Substitutions in a minibinder against a DUF2017 domain-containing protein

The target is a DUF2017 domain-containing protein from Actinomycetota.

Target sequence: MPGSDKPVAFERSENRTRILLGWEERELIADLAGQFRSVLAEDTSPDLRRLYPTAYPDDADKDSEYASLVHEDLLRLRLDAVETVEATAQADSIDADELAAWMALLTSLRLLLGTRLDISEEDGFDPDAADAPTRALLAWLGLLLEESVAAATAHLPPHTHQ

Starting binder sequence: LSFIDIPFAAIVVLIRMAGIDSDDARELIRRYFKAKRSGGPGSEEEEEKIIEQLQKILEKHQKKKRQ

This is the structural model for those sequences.
Amino acid sequence: MPGSDKPVAFERSENRTRILLGWEERELIADLAGQFRSVLAEDTSPDLRRLYPTAYPDDADKDSEYASLVHEDLLRLRLDAVETVEATAQADSIDADELAAWMALLTSLRLLLGTRLDISEEDGFDPDAADAPTRALLAWLGLLLEESVAAATAHLPPHTHQ
Amino acid sequence: LSFIDIPFAAIVVLIRMAGIDSDDARELIRRYFKAKRSGGPGSEEEEEKIIEQLQKILEKHQKKKRQ
Repeated sequence: MPGSDKPVAFERSENRTRILLGWEERELIADLAGQFRSVLAEDTSPDLRRLYPTAYPDDADKDSEYASLVHEDLLRLRLDAVETVEATAQADSIDADELAAWMALLTSLRLLLGTRLDISEEDGFDPDAADAPTRALLAWLGLLLEESVAAATAHLPPHTHQ
Repeated sequence: LSFIDIPFAAIVVLIRMAGIDSDDARELIRRYFKAKRSGGPGSEEEEEKIIEQLQKILEKHQKKKRQ
């Protein structure tokens, strides 16, 4: 591949993944992780709807019961990812379990921001102050997620036989 | 109502992606995180002032590219 495809955030090396982010980006990720924890604790934000999707759209009582059963487990998983990313935000490299936590946090942040963007999607041809910042952040997190997935799968043998 | 603090995050991302390597921008970002972690009286005012200064740095860079 040409040198123009060099990673800017994550690079697989042996059984670990190097974090290439600068200190500003590392501090930002740690800060977003903490903010996500606060959003999860509120549990009333409309931005959370993609994180807790409706299972029974035609039966509100049954959907409420389903949501109660899975909510605590999903919350715990997401909080665990937050804690791991906060603990490794300044690390030079991370292992596979830690990388999975980064991927989970990045995915969750993108879902949260995507929900925010869907709320204002009707005026998508006229970006305002609320939409343009969200789109920029969403794009950046998408790049990070893409590179984290590439790093996570770099250890897999290539399949030359289809 | 809880939400992610998007204006600061977006500005940091835009500054970094634009390749702006300014000591002023780095110091402002450092001050913002310090103010946010302290959470004391006046931290919100300091945070807003920093966001405004970072926005001016980004706007100045964007004007240079247009010209």

All structures and effects described here are model predictions, untested by experiment.

The first variant carries A9L, in the binder's first helix. As a result, predicted affinity falls sharply. Ala9 rests against the target's Leu28 and Leu137, and with leucine there the binder has no reliable placement. The larger side chain probably crowds this hydrophobic site.

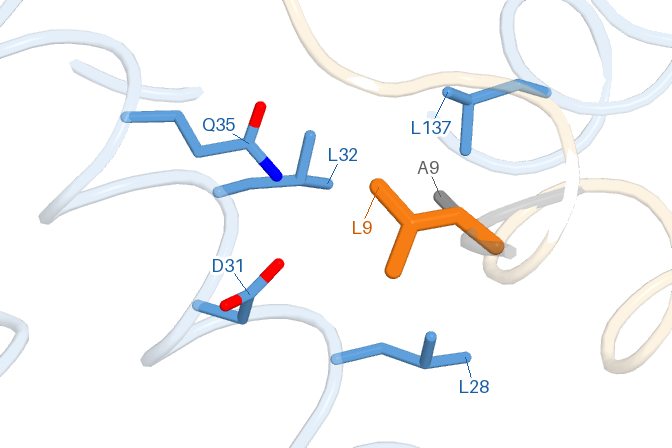
A9L near target Leu28, Leu32 and Leu137, with the old side chain gray, the new one orange and target residues blue. These views use one predicted model apiece and draw its polar contacts as dashes; the discussion ignores those that don't recur across predictions.

The next substitution is K36S, in the second helix: predicted binding goes down. Lys36 lies against the target's Asp31 and forms a salt bridge with it. Serine, short and uncharged, keeps no lasting contact, which suggests that the charge pair is useful.

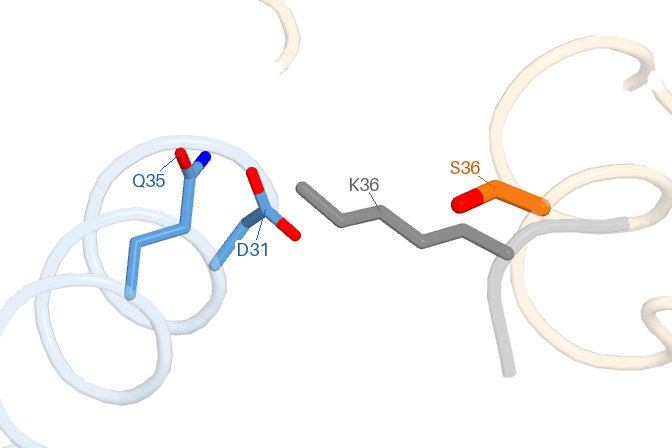
K36S with target Asp31 and Gln35.

For the binder in complex with the target, I4V, A10I and F33V together are predicted to reduce affinity greatly. In the starting design, Ile4 meets the target's Gln35 and Leu112, Ala10 meets Pro133, and Phe33 covers Glu27, Leu28 and Asp31. The variant shrinks two of these side chains and enlarges the other. It yields no dependable complex, and the blame cannot be assigned to any one change.

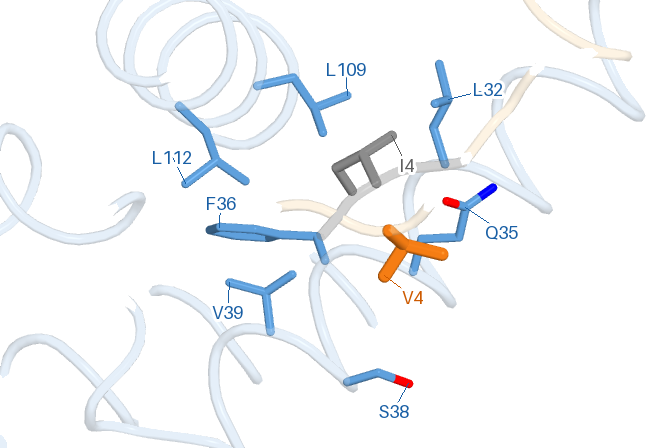
I4V with target Gln35, Phe36 and Leu112.

As a result of F3Y, in the binder's N-terminal loop, predicted affinity increases. Tyrosine leans on the target's Arg116 just as phenylalanine does, and the binder's Ile6 gains contact with Thr134. The added hydroxyl shows no hydrogen bond, so the contacts explain little of the gain. This becomes the best design so far.

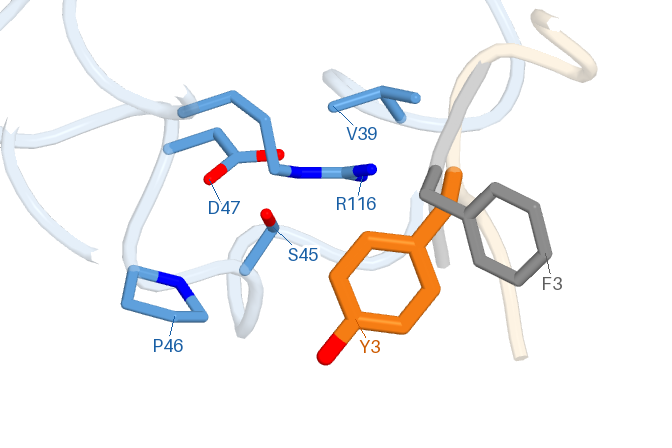
F3Y with target Val39, Pro46 and Arg116.

Next come Y3E, I6V, P7T and A10G together: modelled binding goes up. Glu3 only grazes the target's Gln35, Val39 and Arg116, so a ring is evidently not essential here. Val6 keeps Leu113 and Thr134 but trades Pro133 for Leu137. Thr7 brushes Pro133, where Pro7 has no steady contact, and Gly10 touches Pro133 more lightly than alanine does.

Elsewhere, the binder's Ile4 gains the target's Phe36 and a backbone hydrogen bond to Arg116, while Phe8 reaches Leu28 and Ala9 leaves it. Smaller side chains may let the helix and loop settle differently, though no substitution is isolated. All four are carried forward.

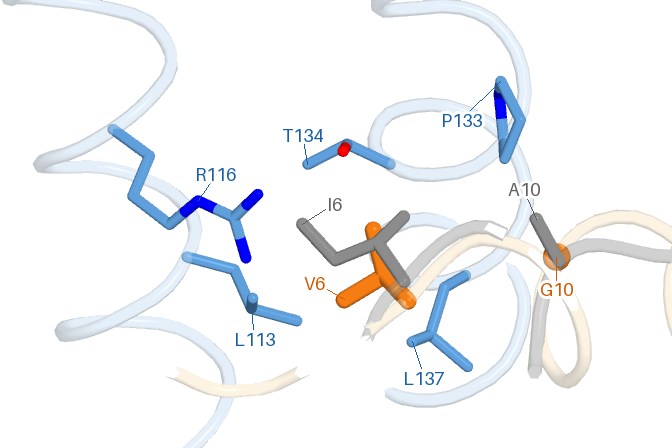
I6V and A10G with target Leu113, Pro133, Thr134 and Leu137.

The variant with S2L, D5N, V6L and L14F is predicted to bind much more weakly. Leu2 keeps the target's Val39 but loses serine's hydrogen bond to Glu42, and Asn5 touches Gln35 without the former backbone hydrogen bond. Leu6 retains only Leu113, while Phe14 extends from Ala136 to Ala132 and Pro133. The binder's unchanged Ile4 also loses Gln35, Phe36 and Leu112. A dislodged loop may outweigh the extra contact at position 14, and the set is dropped.

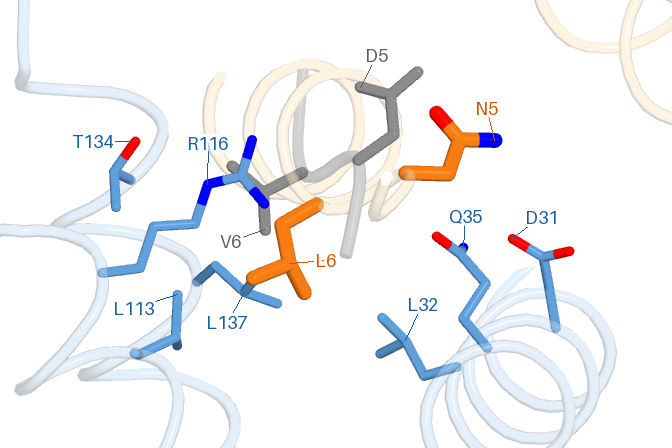
V6L and D5N with target Gln35, Leu113, Thr134 and Leu137.

With F33R alone, computed affinity decreases. Arginine forms salt bridges with the target's Glu24 and Asp31 and still touches Glu27, but gives up the ring's contact with Leu28. The binder's Phe8 also loses Leu28, and Arg30 loses Trp23. Although the surroundings are acidic, new charge pairs apparently do not repay the lost nonpolar contact.

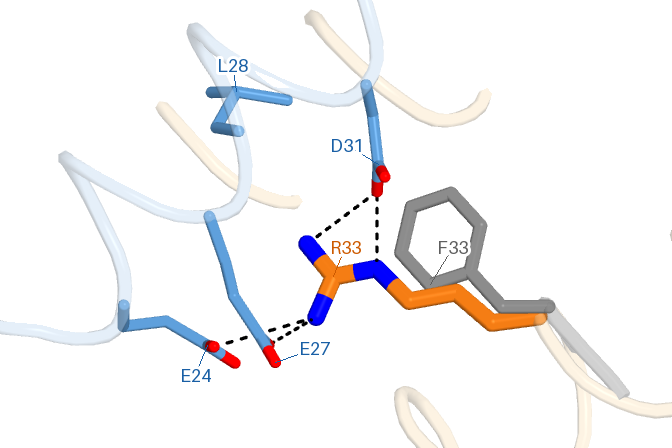
F33R with target Glu24, Glu27, Leu28 and Asp31, the old binder overlaid on the new pose.

D5E, A9V and R16L are applied together, and predicted binding goes up. Glu5 preserves the backbone hydrogen bond to the target's Gln35. Val9 touches Leu28, Leu32 and Leu137, where alanine reaches only Leu137. Leu16 rests on Glu24, giving up arginine's salt bridges to Glu24 and Glu25. The binder's Leu1 also settles against Gln35, Ser38 and Val39, while Val6 loses Leu113.

Valine plausibly fills a space too tight for the leucine tried earlier, though the background has since changed and the gain belongs to the whole set. This is now the best design so far.

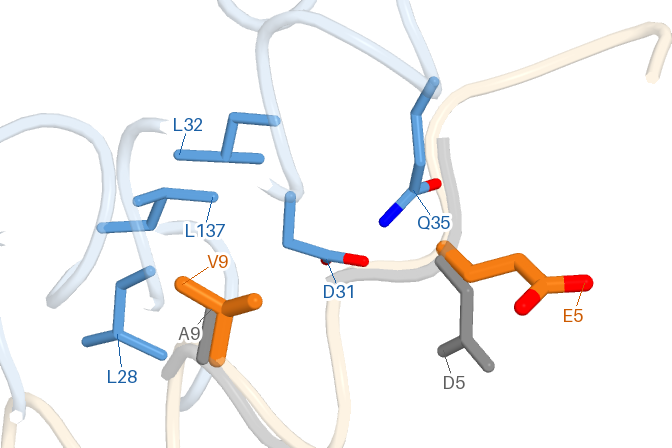
A9V and D5E with target Leu28, Leu32, Gln35 and Leu137.

In complex with the target, the variant combining E5D, F33R and Q53R has far lower predicted affinity. Asp5 touches the target's Gln35 without the backbone hydrogen bond, and Arg33 pairs with Asp31 but misses Leu28. Position 53, in the third helix, has no steady contact before or after. The binder shifts, and its Leu1 and Ser2 lose their backbone hydrogen bonds to Glu42. Since Asp5 serves in earlier designs, Arg33 is the likelier suspect.

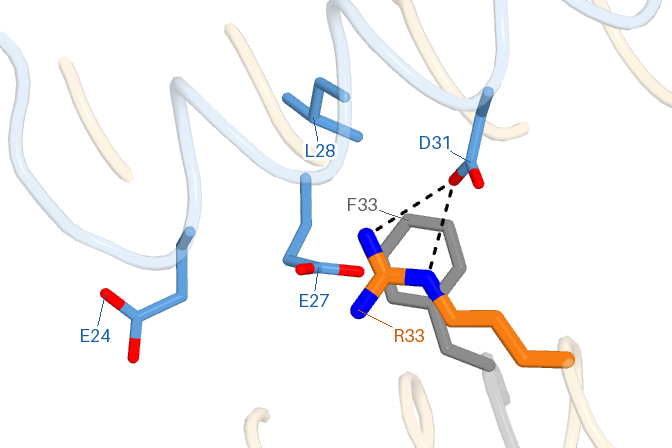
F33R with target Glu24, Glu27, Leu28 and Asp31.

As a result of F33R by itself, now on the updated design, predicted affinity drops steeply. Arginine bridges to the target's Glu27 and Asp31, again at the expense of Leu28. The binder's Glu5 ends up near the like-charged Asp31, and Leu1 moves from Ser38, Val39 and Glu42 toward Leu113 and Arg116. The substitution is thus harmful in both backgrounds, supporting the value of the phenylalanine ring.

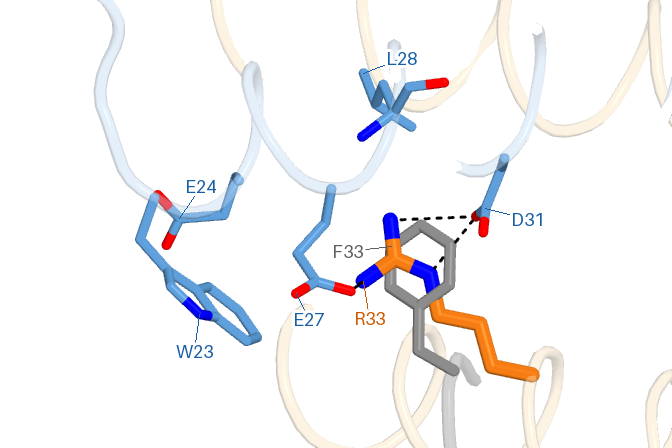
F33R with target Trp23, Glu27, Leu28 and Asp31.

The next variant combines L1H, S2N, T7Y and I11M: computed binding goes down sharply. His1 merely skims the target's Glu42, losing leucine's contacts with Gln35, Ser38 and Val39. Asn2 hydrogen-bonds to Thr44 in place of the backbone bonds to Glu42 and Ser45. Tyr7 presses more fully on Pro133, Met11 stays as peripheral as isoleucine, and the binder's Phe8 loses Leu28. A loosened N-terminus is one possible cause.

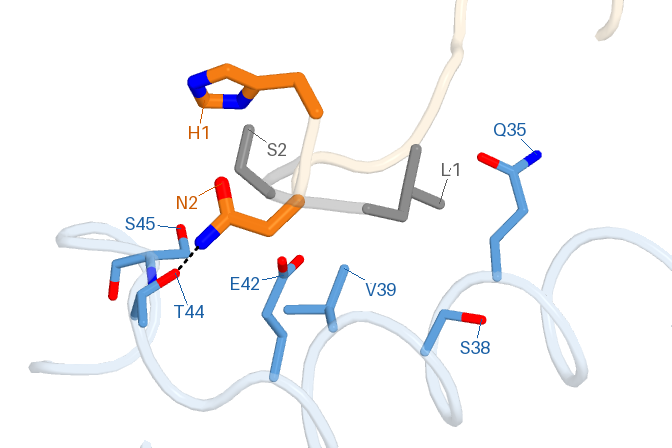
S2N and L1H with target Ser38, Val39, Glu42, Thr44 and Ser45.

L16F, at the far end of the first helix, is predicted to be a strongly affinity-reducing change. Phenylalanine keeps leucine's contact with the target's Glu24 and adds Glu25. However, the binder's Leu1 again moves from Ser38, Val39 and Glu42 toward Leu113 and Arg116, and Glu5 approaches Asp31. A rigid ring may fit this acidic edge less well than leucine or flexible arginine, disturbing the distant loop.

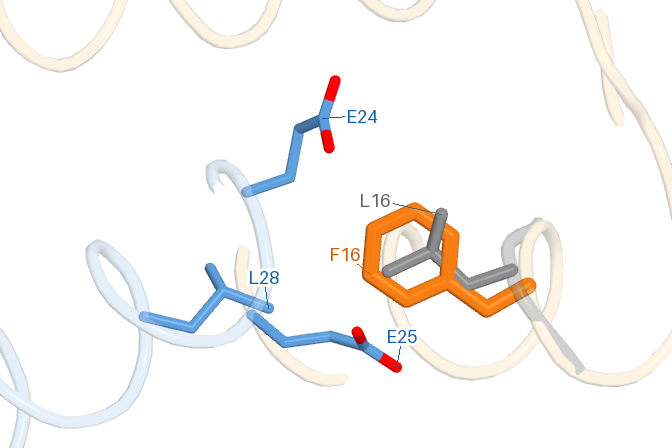
L16F with target Glu24, Glu25 and Leu28.

As a result of L1R, E3L and F33L, modelled affinity decreases greatly. Arg1 holds none of leucine's contacts. Leu3 cannot make the salt bridge that Glu3 forms with the target's Arg116 in the best design so far, and Leu33 keeps Glu27 but loses Leu28 and Asp31. The binder's Ser2 also loses its backbone bond to Glu42. Both the loop and the second helix give up contacts, and their shares cannot be separated.

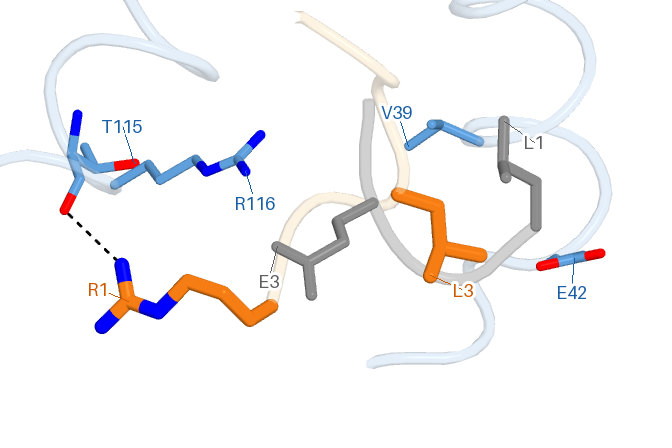
L1R and E3L with target Val39, Glu42 and Arg116, the old binder overlaid on the new pose.

With L1F, I4V and L14A, predicted binding goes far down. Phe1 reaches the target's Leu109, Leu112 and Leu113 and makes a backbone hydrogen bond to Arg116. Val4 loses all of isoleucine's contacts, namely Gln35, Phe36, Leu112, Leu113 and the backbone bond to Arg116. Ala14 scarcely reaches Ala136, on which leucine rests. Phe1 appears to take over part of Ile4's site without making up for the losses.

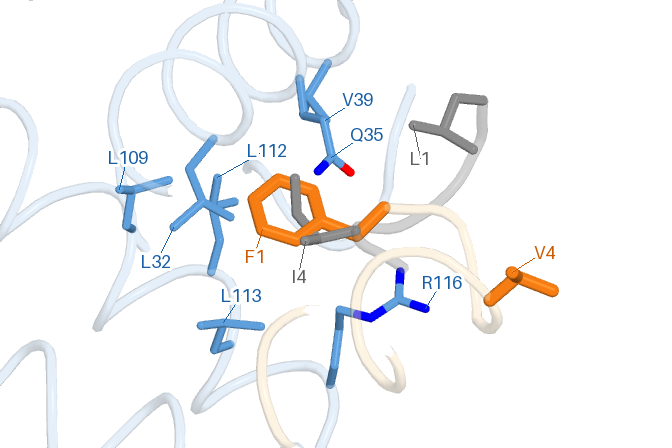
L1F and I4V with target Gln35, Leu109, Leu112, Leu113 and Arg116, the old binder overlaid on the new pose.

For the bound complex, I4V, R30K and F33R are predicted to reduce affinity substantially. Val4 again has no lasting contact, Lys30 loses arginine's light touch on the target's Trp23, and Arg33 again exchanges Leu28 for salt bridges with Glu27 and Asp31. F33R is damaging enough alone that the cost of I4V remains uncertain.

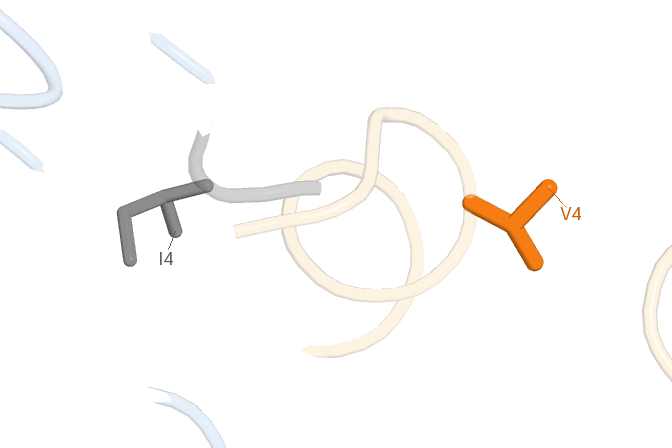
I4V, with the old binder overlaid on the new pose and no target residue near enough to draw.

As a result of L14M, predicted affinity holds about level. Methionine keeps the target's Ala136 and extends to Pro127, Ala132 and Pro133, while the binder's Val13 gains Leu137 and Met17 gains Trp140. These added contacts bring no clear benefit, so leucine stays.

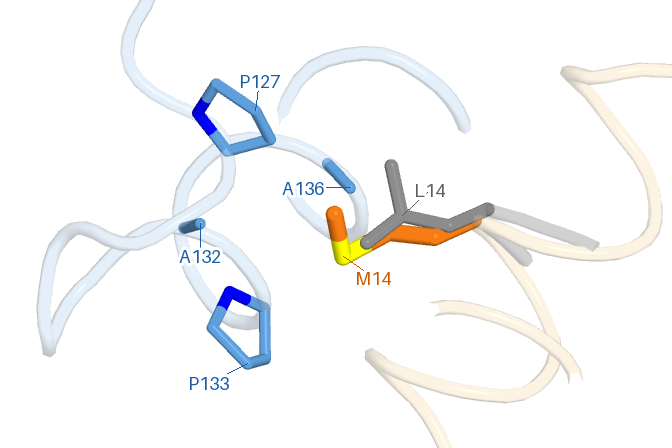
L14M with target Pro127, Ala132, Pro133 and Ala136.

The best design overall carries F3E, D5E, I6V, P7T, A9V, A10G and R16L. It is predicted to bind far better than the starting design, through a confidently modelled interface.

Final binder sequence: LSEIEVTFVGIVVLILMAGIDSDDARELIRRYFKAKRSGGPGSEEEEEKIIEQLQKILEKHQKKKRQ

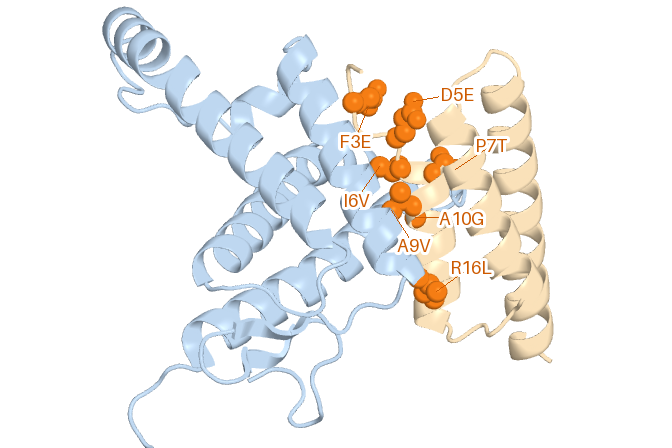
The final complex, with the target pale blue, the binder pale orange and side chains that differ from the start as orange spheres.

The predictions favor a binder that fits closely against the target's hydrophobic helix faces. In the binder's loop, that means Ile4 against Phe36, Leu112 and Leu113, and Leu1 against Gln35, Ser38 and Val39. Backbone hydrogen bonds to the target's Gln35, Glu42, Ser45 and Arg116 hold the loop, and the binder's Glu3 pairs with Arg116. Replacements at positions 1, 2 and 4 appear only in poorer variants, though always alongside other changes.

In the first helix, the predictions favor compact residues at positions 6, 9 and 10, with Val9 among the target's Leu28, Leu32 and Leu137. The binder's Phe8 and Val12 add cover on Leu28, Val13 meets Trp140, and position 14 accepts leucine or methionine. In the second helix, they favor Phe33 over the target's Leu28 and a positive Lys36 beside Asp31. The binder's Ile29 against Trp23 and Arg37 paired with Glu27 also contribute contacts, but are never varied.

The changes predicted to be worth avoiding are leucine at position 9, phenylalanine at 16, serine at 36 and arginine at 33, where even new salt bridges do not compensate for losing the ring.